The target is an HdeA/HdeB family protein from Thalassovita.

Target sequence: MIRALTRALTIAALVTAAPALAETAQERQQRCGIQTGIVQQAVTLRAGRKSQKGATRRILRSDAIAGTKYERNVDILVQWVYGLPQDQLTDDTVTTFEAACNDYKQ

Starting nanobody, numbered sequentially along its chain: QVQLVESGGSLVQPGGSLRLSCAASGRTFLISAVGWFRQAPGKEREFVAAITWSDGSTNYADSAKGRFTLSRDNTKNTVYLQMNSLKPDDTAVYYCAALLPFSIDRGEDSYSYWGQGTQVTVSS

In silico complex, binder last:
């Protein structure tokens, strides 16, 4: 019984369980929390007149991001923030980003 | 939500040109990039070109390089795909799709919102 389930899972899991596995709700909340943190930092740095490249480097060196899998997210998130109209550099934008991230199932 | 509507698909002769449009509406401030994809009958959908929303930088598939040009109207939420020197192999339904900044982990499957498509037919 146990070994039959293991054999079936091995065959099916190797074919179907590759990188297409769905993100759980808990995993999404964790990812969206980290990504929202990157957005918040980028908003603050842009408001403080840091360049896009300077903001990217600072966020990559931060304790929350350095050495984590989220390093690959920093460039596109900072780019997105730096492309926003000036009047959209607000707390509402950060809150809306997090809500949209959690609403999108991956 | 973001909505996308393609237009401009037509029948053209080989060597001809077409300009496709992709109009975005809804929560468009979430858009990070817009991509064009195409699907010919009996084939899998393939990437054609993408434009980054913030700085207008572009990326093209090899099949499109030198013949297709992406652009964005800065005053509208509209992206244009200018297609020149069209060949019969370019015949397909063309789709535009929007990439949001939090869905970047899976290549072409990271595009979150898709239009209905516009038919391009290149035939002698």
């Amino acid at each position: 019984m146990i070994r039959a389930l293991t054999r079936a899972l091995t065959i099916a899991a190797l074919v179907t369980a590759a990188p297409a596995l769905a993100e759980t709700a808990q995993e999404r909340q964790q990812r969206c929390g980290i990504q929202t943190g990157i957005v918040q930092q980028a908003v603050t740095l842009r408001a403080g007149r840091k360049s896009q490249k300077g903001a990217t480097r600072r966020i990559l060196r931060s304790d929350a991001i350095a050495g984590t899998k989220y390093e690959r997210n920093v460039d596109i998130l900072v780019q997105w923030v730096y492309g926003l109209p000036q009047d959209q550099l607000t707390d509402d934008t950060v809150t809306t980003f997090e809500a949209a991230c959690n609403d999108y199932k991956q | 939500q973001v909505q996308l509507v393609e237009s401009g698909g037509s029948l053209v002769q080989p060597g001809g040109s077409l300009r496709l449009s992709c109009a975005a509406s809804g929560r468009t401030f979430l858009i990070s990039a817009v991509g064009w994809f195409r699907q010919a009958p009996g084939k899998e959908r393939e990437f054609v070109a993408a434009i980054t929303w913030s700085d207008g930088s572009t990326n093209y598939a090899d099949s499109a390089k030198g013949r297709f040009t992406l652009s964005r109207d800065n005053t509208k939420n509209t992206v244009y795909l200018q297609m020149n020197s069209l060949k019969p192999d370019d015949t397909a339904v063309y789709y535009c799709a929007a990439l949001l900044p939090f869905s970047i982990d899976r290549g072409e499957d990271s595009y979150s919102y898709w239009g209905q498509g516009t038919q391009v037919t290149v035939s002698s």

All structures and binding outcomes here come from prediction, not measurement.

How does W53L/F102W compare with the starting nanobody? W53 in CDR2 has no steady target contact, while F102 in CDR3 packs against target F97, A100, C101 and Y104 and forms a backbone hydrogen bond with target R31.

Result: Predicted binding is stronger, and this mutant becomes the template, the best design so far and the basis for further substitutions. W102 keeps the same packing partners and bonds to target Q35 instead, and binder P101 gains a backbone bond to target N73. The larger ring may fill this site better, although L53, still out of contact, could contribute indirectly.

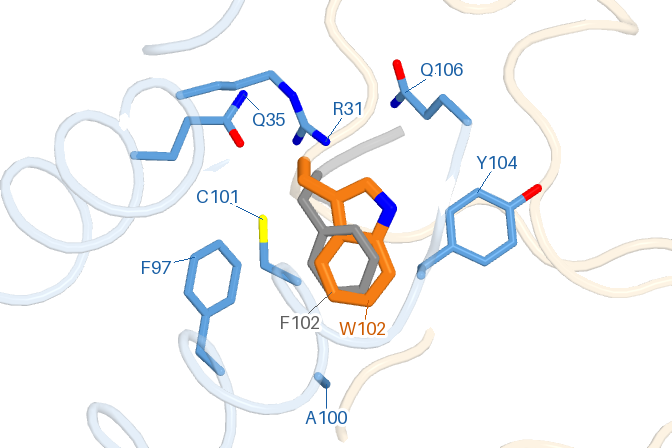
F102W beside target Q35, F97, A100, C101 and Y104, with the old side chain gray, the new one orange and target residues blue. In every panel, a dashed line is a polar contact in that particular model; the text follows the consensus of the predictions, so the two can differ.

What does I31L/S103T do? I31 in CDR1 only grazes target W80, and S103 in CDR3 makes a backbone hydrogen bond with target N73.

Result: The pair is predicted to be tolerated, with no clear gain, so the template stays. Both contacts persist, as suits two conservative substitutions.

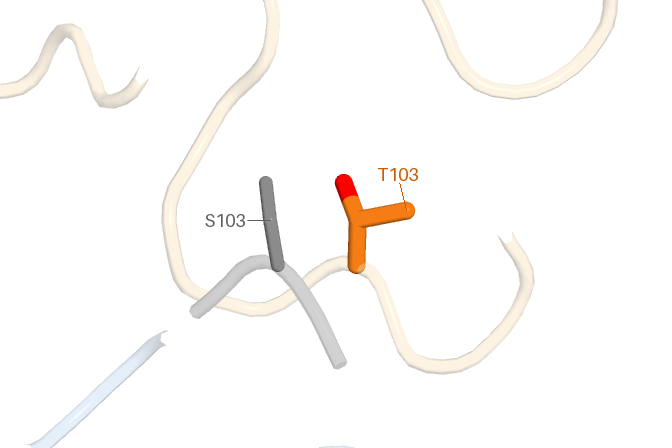
S103T, with no target residue near enough to be drawn.

How does L30Y/S112Y fare? L30 in CDR1 rests against target W80, while S112 in CDR3 packs against target Y104 and shares a backbone hydrogen bond with it.

Result: The mutant is a much poorer predicted binder. Y30 extends to target T96 and A100, but binder F29 leaves T96 for L84, and Y112 packs without the hydrogen bond. Either ring may be too bulky for its site.

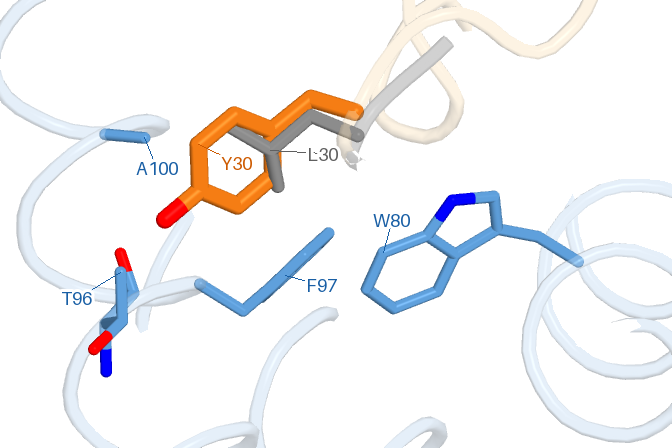
L30Y among target W80, T96, F97 and A100.

What happens with S112Y alone, replacing the serine that packs against and bonds to target Y104?

Result: Predicted binding is weaker. Y112 again keeps only the packing, while binder P101 loses its bond to target N73 and binder R106 its salt bridge with target D75. The ring probably disturbs how CDR3 sits. The double mutant's larger drop suggests that L30Y adds a cost of its own.

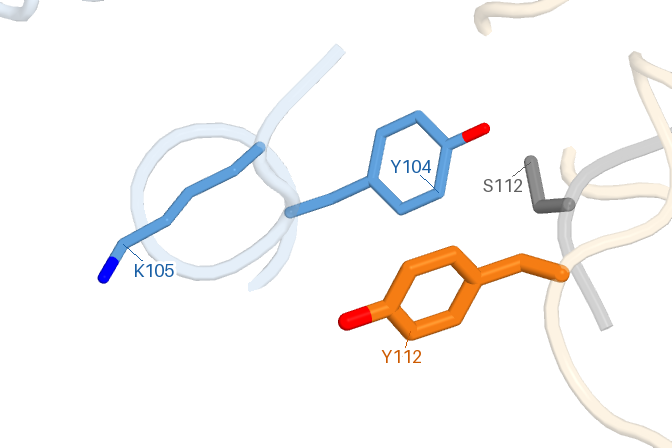
S112Y beside target Y104 and K105.

What is the effect of S103F/S112F? These CDR3 serines make backbone hydrogen bonds with target N73 and Y104, respectively.

Result: The pair is predicted to be severely damaging. Both bonds disappear, and F103 merely brushes target N73, I76 and Q106, while F112 still packs against Y104. The rings seem to displace polar contacts and offer little packing in return.

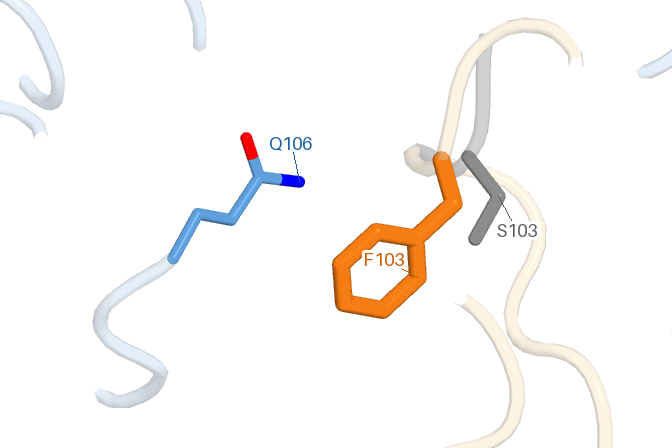
S103F near target Q106.

How does S54Y/P101V compare with the template? S54 in CDR2 lightly touches target Q79 and G83. P101 in CDR3 packs against target W80 and F97 and has a backbone bond to N73.

Result: Predicted binding is about the same, and the template is retained. Y54 packs against Q79 and W80 and hydrogen-bonds to W80, while V101 keeps proline's contacts and adds target L77. Binder S112 loses its bond to target Y104, so gains and losses may cancel.

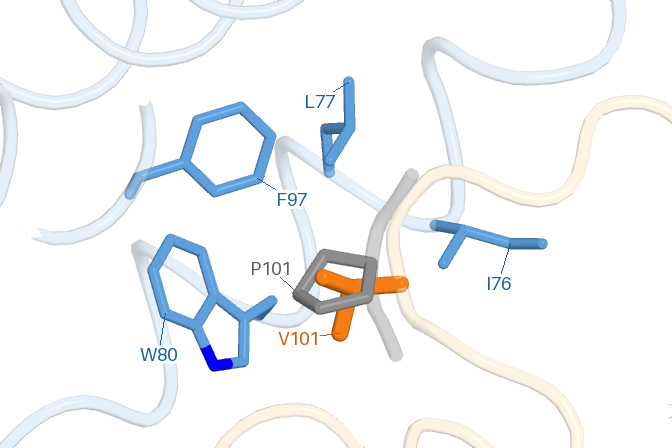
P101V among target I76, L77, W80 and F97.

What does F29L do? F29 in CDR1 forms a backbone hydrogen bond with target W80 and, in the starting design, packs against W80 and T96.

Result: The substitution is predicted to be advantageous and joins the template. L29 keeps the bond but packs against target L84 and Q88. Binder R27 now reaches target A100, and binder P101 reaches target L77. The smaller hydrophobic side chain probably lets the loops settle more snugly.

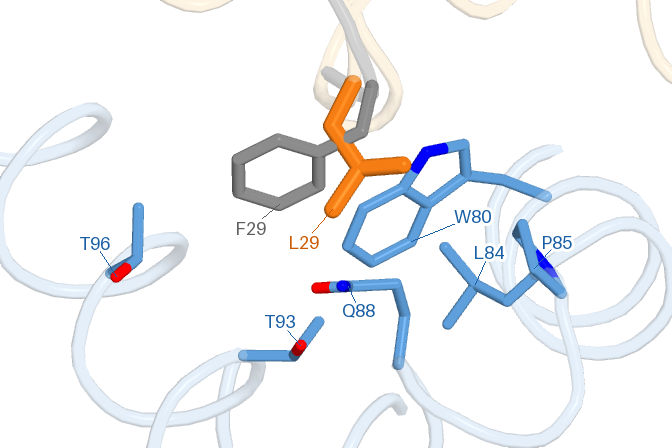
F29L with target W80, L84, Q88 and T96.

How does L29E/P101V fare? Binder L29 lies against target L84 and Q88, and binder P101 against target L77, W80 and F97.

Result: Predicted binding is far weaker. V101 preserves proline's contacts, but E29 retains only the backbone bond to W80, and binder R27 and L30 lose packing too. Since P101V appeared earlier in a tolerated pair, the likelier cause is a charge placed beside hydrophobic L84.

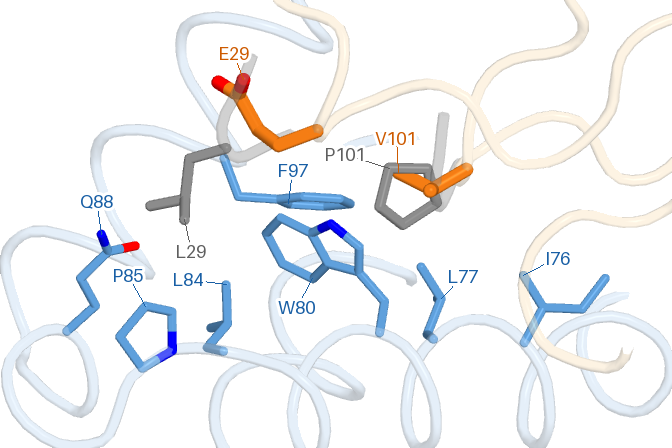
L29E and P101V with target L77, W80, L84, Q88 and F97.

What follows from S103R/S112A? Binder S103 has a backbone bond to target N73, and binder S112 both bonds to and packs against target Y104.

Result: This is a far poorer predicted binder. R103 turns to bond with and pack against Y104, A112 keeps only packing, and both S103's and P101's bonds to N73 are gone. As with phenylalanine, a large residue at binder position 103 may pull CDR3 off N73, though alanine's share of the loss is unknown.

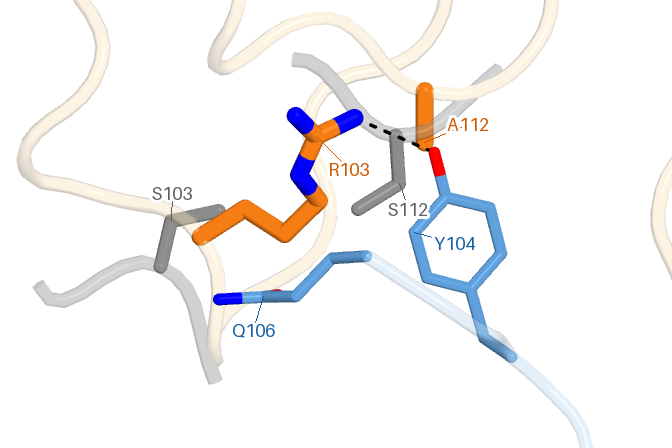
S103R and S112A near target Y104 and Q106.

What does I31Y/L100Y do? I31 in CDR1 makes only slight contact with target W80, as does L100 in CDR3 with target I76.

Result: Together they are predicted to be highly damaging. Y31 remains peripheral and Y100 packs against target Y104, but binder R27, L29 and L30 lose their packing on target A100, L84 and W80, respectively. Despite some new contacts elsewhere, the added bulk may unseat CDR1.

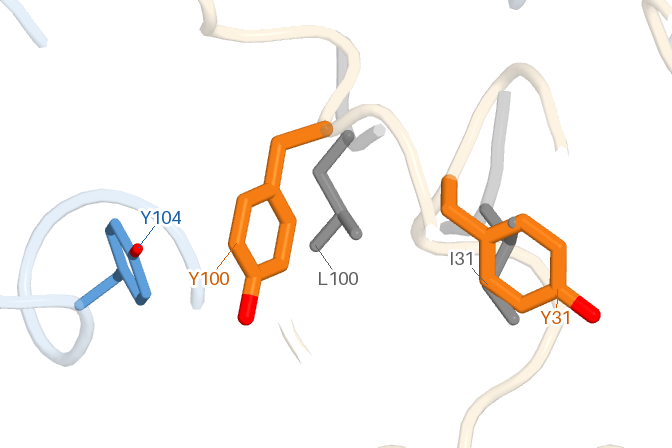
I31Y and L100Y, with target Y104.

How does L30F/T52V compare with the template? Binder L30 packs against target W80 and F97, and T52 in CDR2 just brushes target Q79.

Result: Predicted binding is much weaker. F30 adds target T96 and A100, and V52 packs against Q79, yet binder P101 loses target L77 and binder S112 its bond to target Y104. A ring at binder position 30 may crowd the interface, as suspected for tyrosine, but T52V could also be responsible.

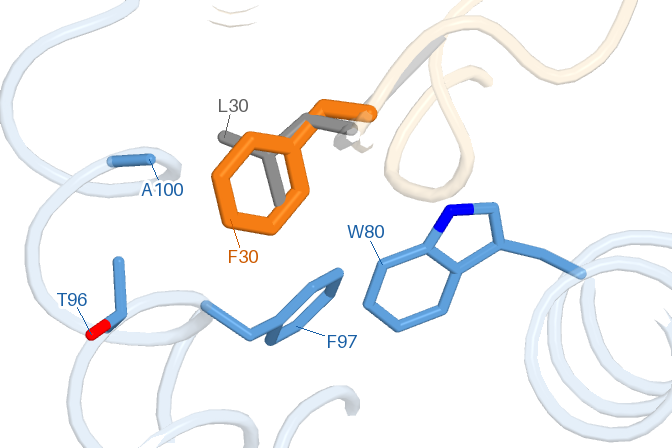
L30F among target W80, T96, F97 and A100.

What is the effect of I31M/T52Y? Binder I31 and T52 sit at the edge of the interface, grazing target W80 and Q79, respectively.

Result: The mutant is a poorer predicted binder. Neither new side chain makes firmer contact, and binder R27 slips off target A100. The contacts offer little further explanation.

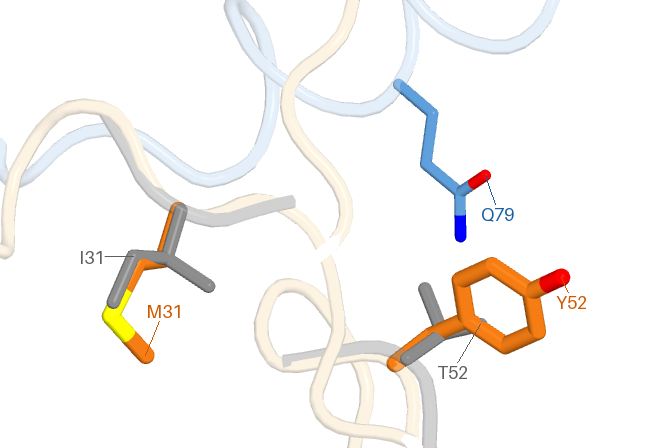
I31M and T52Y, with target Q79.

How does S32Y/D105N fare? S32 in CDR1 hardly reaches target I76 and W80, while D105 in CDR3 forms a salt bridge with target R72.

Result: Predicted binding is stronger, and both substitutions enter the template. Y32 packs against target I76, Q79 and W80 and hydrogen-bonds to Q79. N105 gives up the salt bridge, and binder I104 gains packing on target Y70. Tyrosine plausibly fills space that serine left empty, although neither substitution is tested alone.

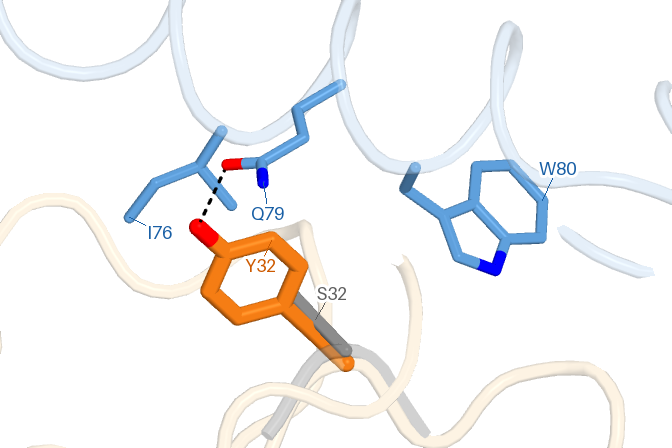
S32Y beside target I76, Q79 and W80.

What happens with Y32M/N105Y? Binder Y32 packs against target I76, Q79 and W80 and bonds to Q79, whereas binder N105 only skims target R72.

Result: The pair is predicted to be damaging. M32 keeps the packing without the hydrogen bond, and Y105 finds no steady partner. Binder S54 and D55 also lose their bonds to Q79, and binder P101 its bond to target N73. Tyrosine at position 32 may help organize the polar contacts around Q79.

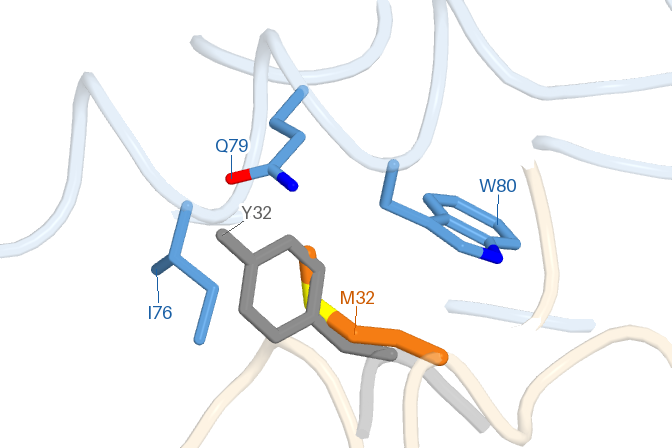
Y32M beside target I76, Q79 and W80.

What does L30V/Y111F do? Binder L30 rests on target W80 and F97, and Y111 in CDR3 lightly touches target Y104.

Result: Predicted binding is weaker. V30 trades both aromatic partners for target A100, F111 has no steady contact, and binder L29 loses target Q88. Valine may be too short where rings seem too large, though Y111F could share the cost.

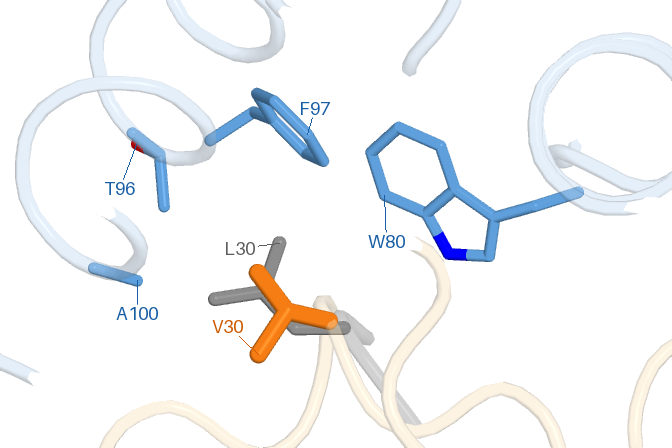
L30V among target W80, T96, F97 and A100.

How does S112N compare with the template, whose serine packs against target Y104 and shares a backbone bond with it?

Result: It is predicted to be tolerated, without displacing the template. N112 preserves both interactions, suggesting that another compact polar residue can serve here.

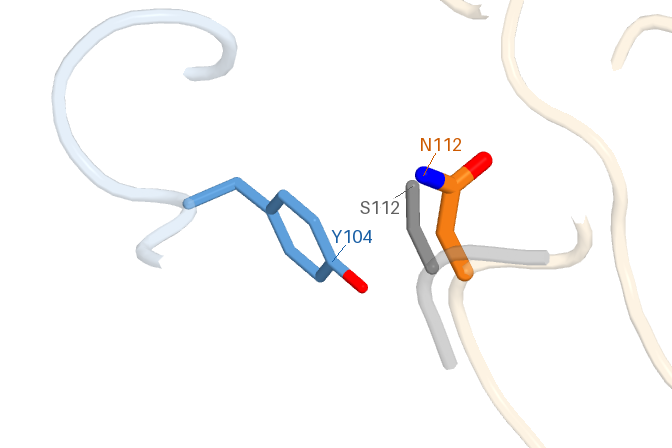
S112N beside target Y104.

What follows from Y32W/Y113H? Binder Y32 packs against target I76, Q79 and W80 and bonds to Q79, while Y113 in CDR3 packs against target Y104.

Result: The mutant is a much poorer predicted binder. Both new residues keep those contacts, but binder R27 loses target A100 and binder L30 loses target F97. Tryptophan might push CDR1 outward, or histidine might pack less well, but the contacts do not explain so large a drop.

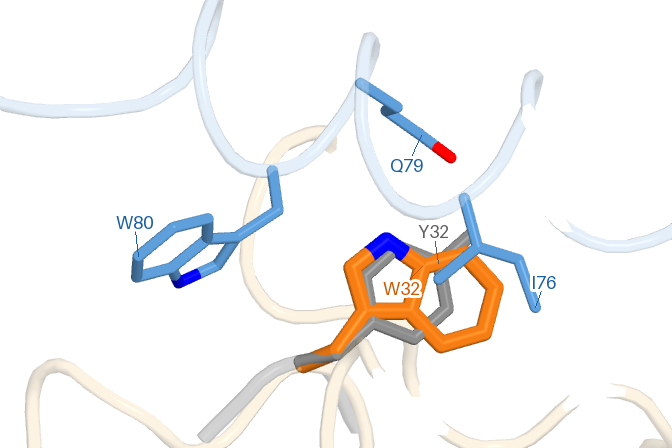
Y32W beside target I76, Q79 and W80.

How does Y111Q/S112T fare? Binder Y111 grazes target Y104, which binder S112 packs against and bonds to.

Result: Predicted binding is weaker, and the nanobody shifts on the target. Q111 packs against Y104, and T112 keeps only the backbone bond. Binder F37 and L99 meet target V15 and I11, while binder L30, P101 and I104 lose contacts with target F97, N73 and K69, respectively. This end of CDR3 may help set the binding orientation.

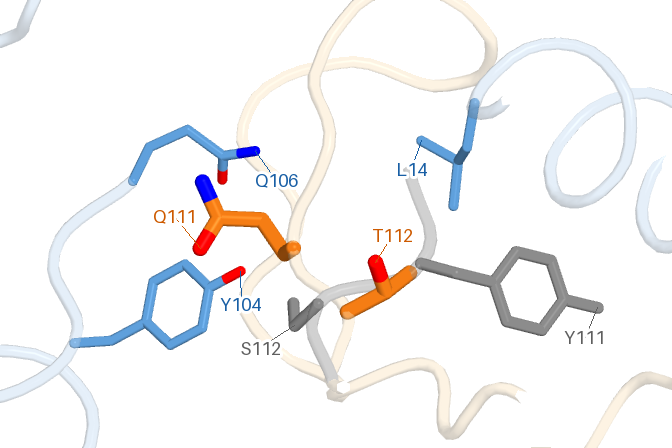
Y111Q and S112T with target L14, Y104 and Q106, the old binder overlaid on the new pose.

The best design overall carries F29L, S32Y, W53L, F102W and D105N. Its predicted binding is far stronger than that of the starting nanobody, and its interface is modelled with confidence.

Final sequence: QVQLVESGGSLVQPGGSLRLSCAASGRTLLIYAVGWFRQAPGKEREFVAAITLSDGSTNYADSAKGRFTLSRDNTKNTVYLQMNSLKPDDTAVYYCAALLPWSINRGEDSYSYWGQGTQVTVSS

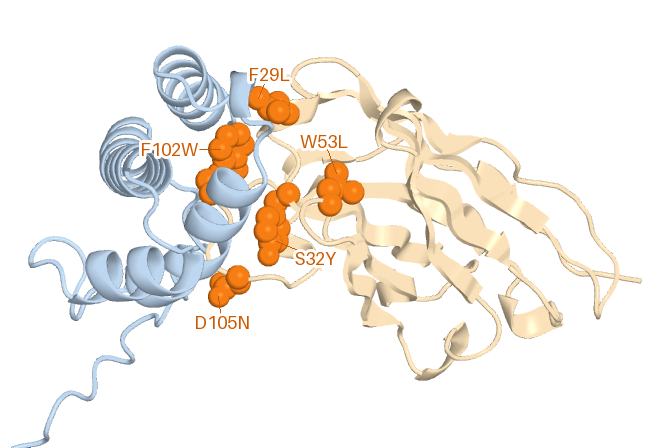
The whole final complex, with the target pale blue, the binder pale orange and side chains that differ from the start as orange spheres.

The predictions favor hydrophobic side chains of well-matched size on the target's helical surface around W80 and F97. In CDR1, that means leucine at 29 against target L84 and Q88, leucine at 30 against W80 and F97, and tyrosine at 32 over I76, Q79 and W80. In CDR3, it means proline, or possibly valine, at 101 against W80 and F97, and tryptophan at 102 against target F97, A100, C101 and Y104. Binder I104 adds packing around target Y70, and binder Y113 against target Y104.

Polar contacts surround this core. Binder S54 and D55 bond to target Q79, and binder R27 and R106 form salt bridges with target D103 and D75. The predictions prefer compact polar residues at binder positions 103 (serine or threonine, by target N73) and 112 (serine or asparagine, by target Y104).

They disfavor an aromatic ring at binder position 112. On the less certain evidence of paired substitutions, they also disfavor a negative charge at 29, rings or valine at 30, large residues at 103 and replacing the tyrosine at 32. Extra contacts alone are no guide to stronger predicted binding, especially when they cost existing ones.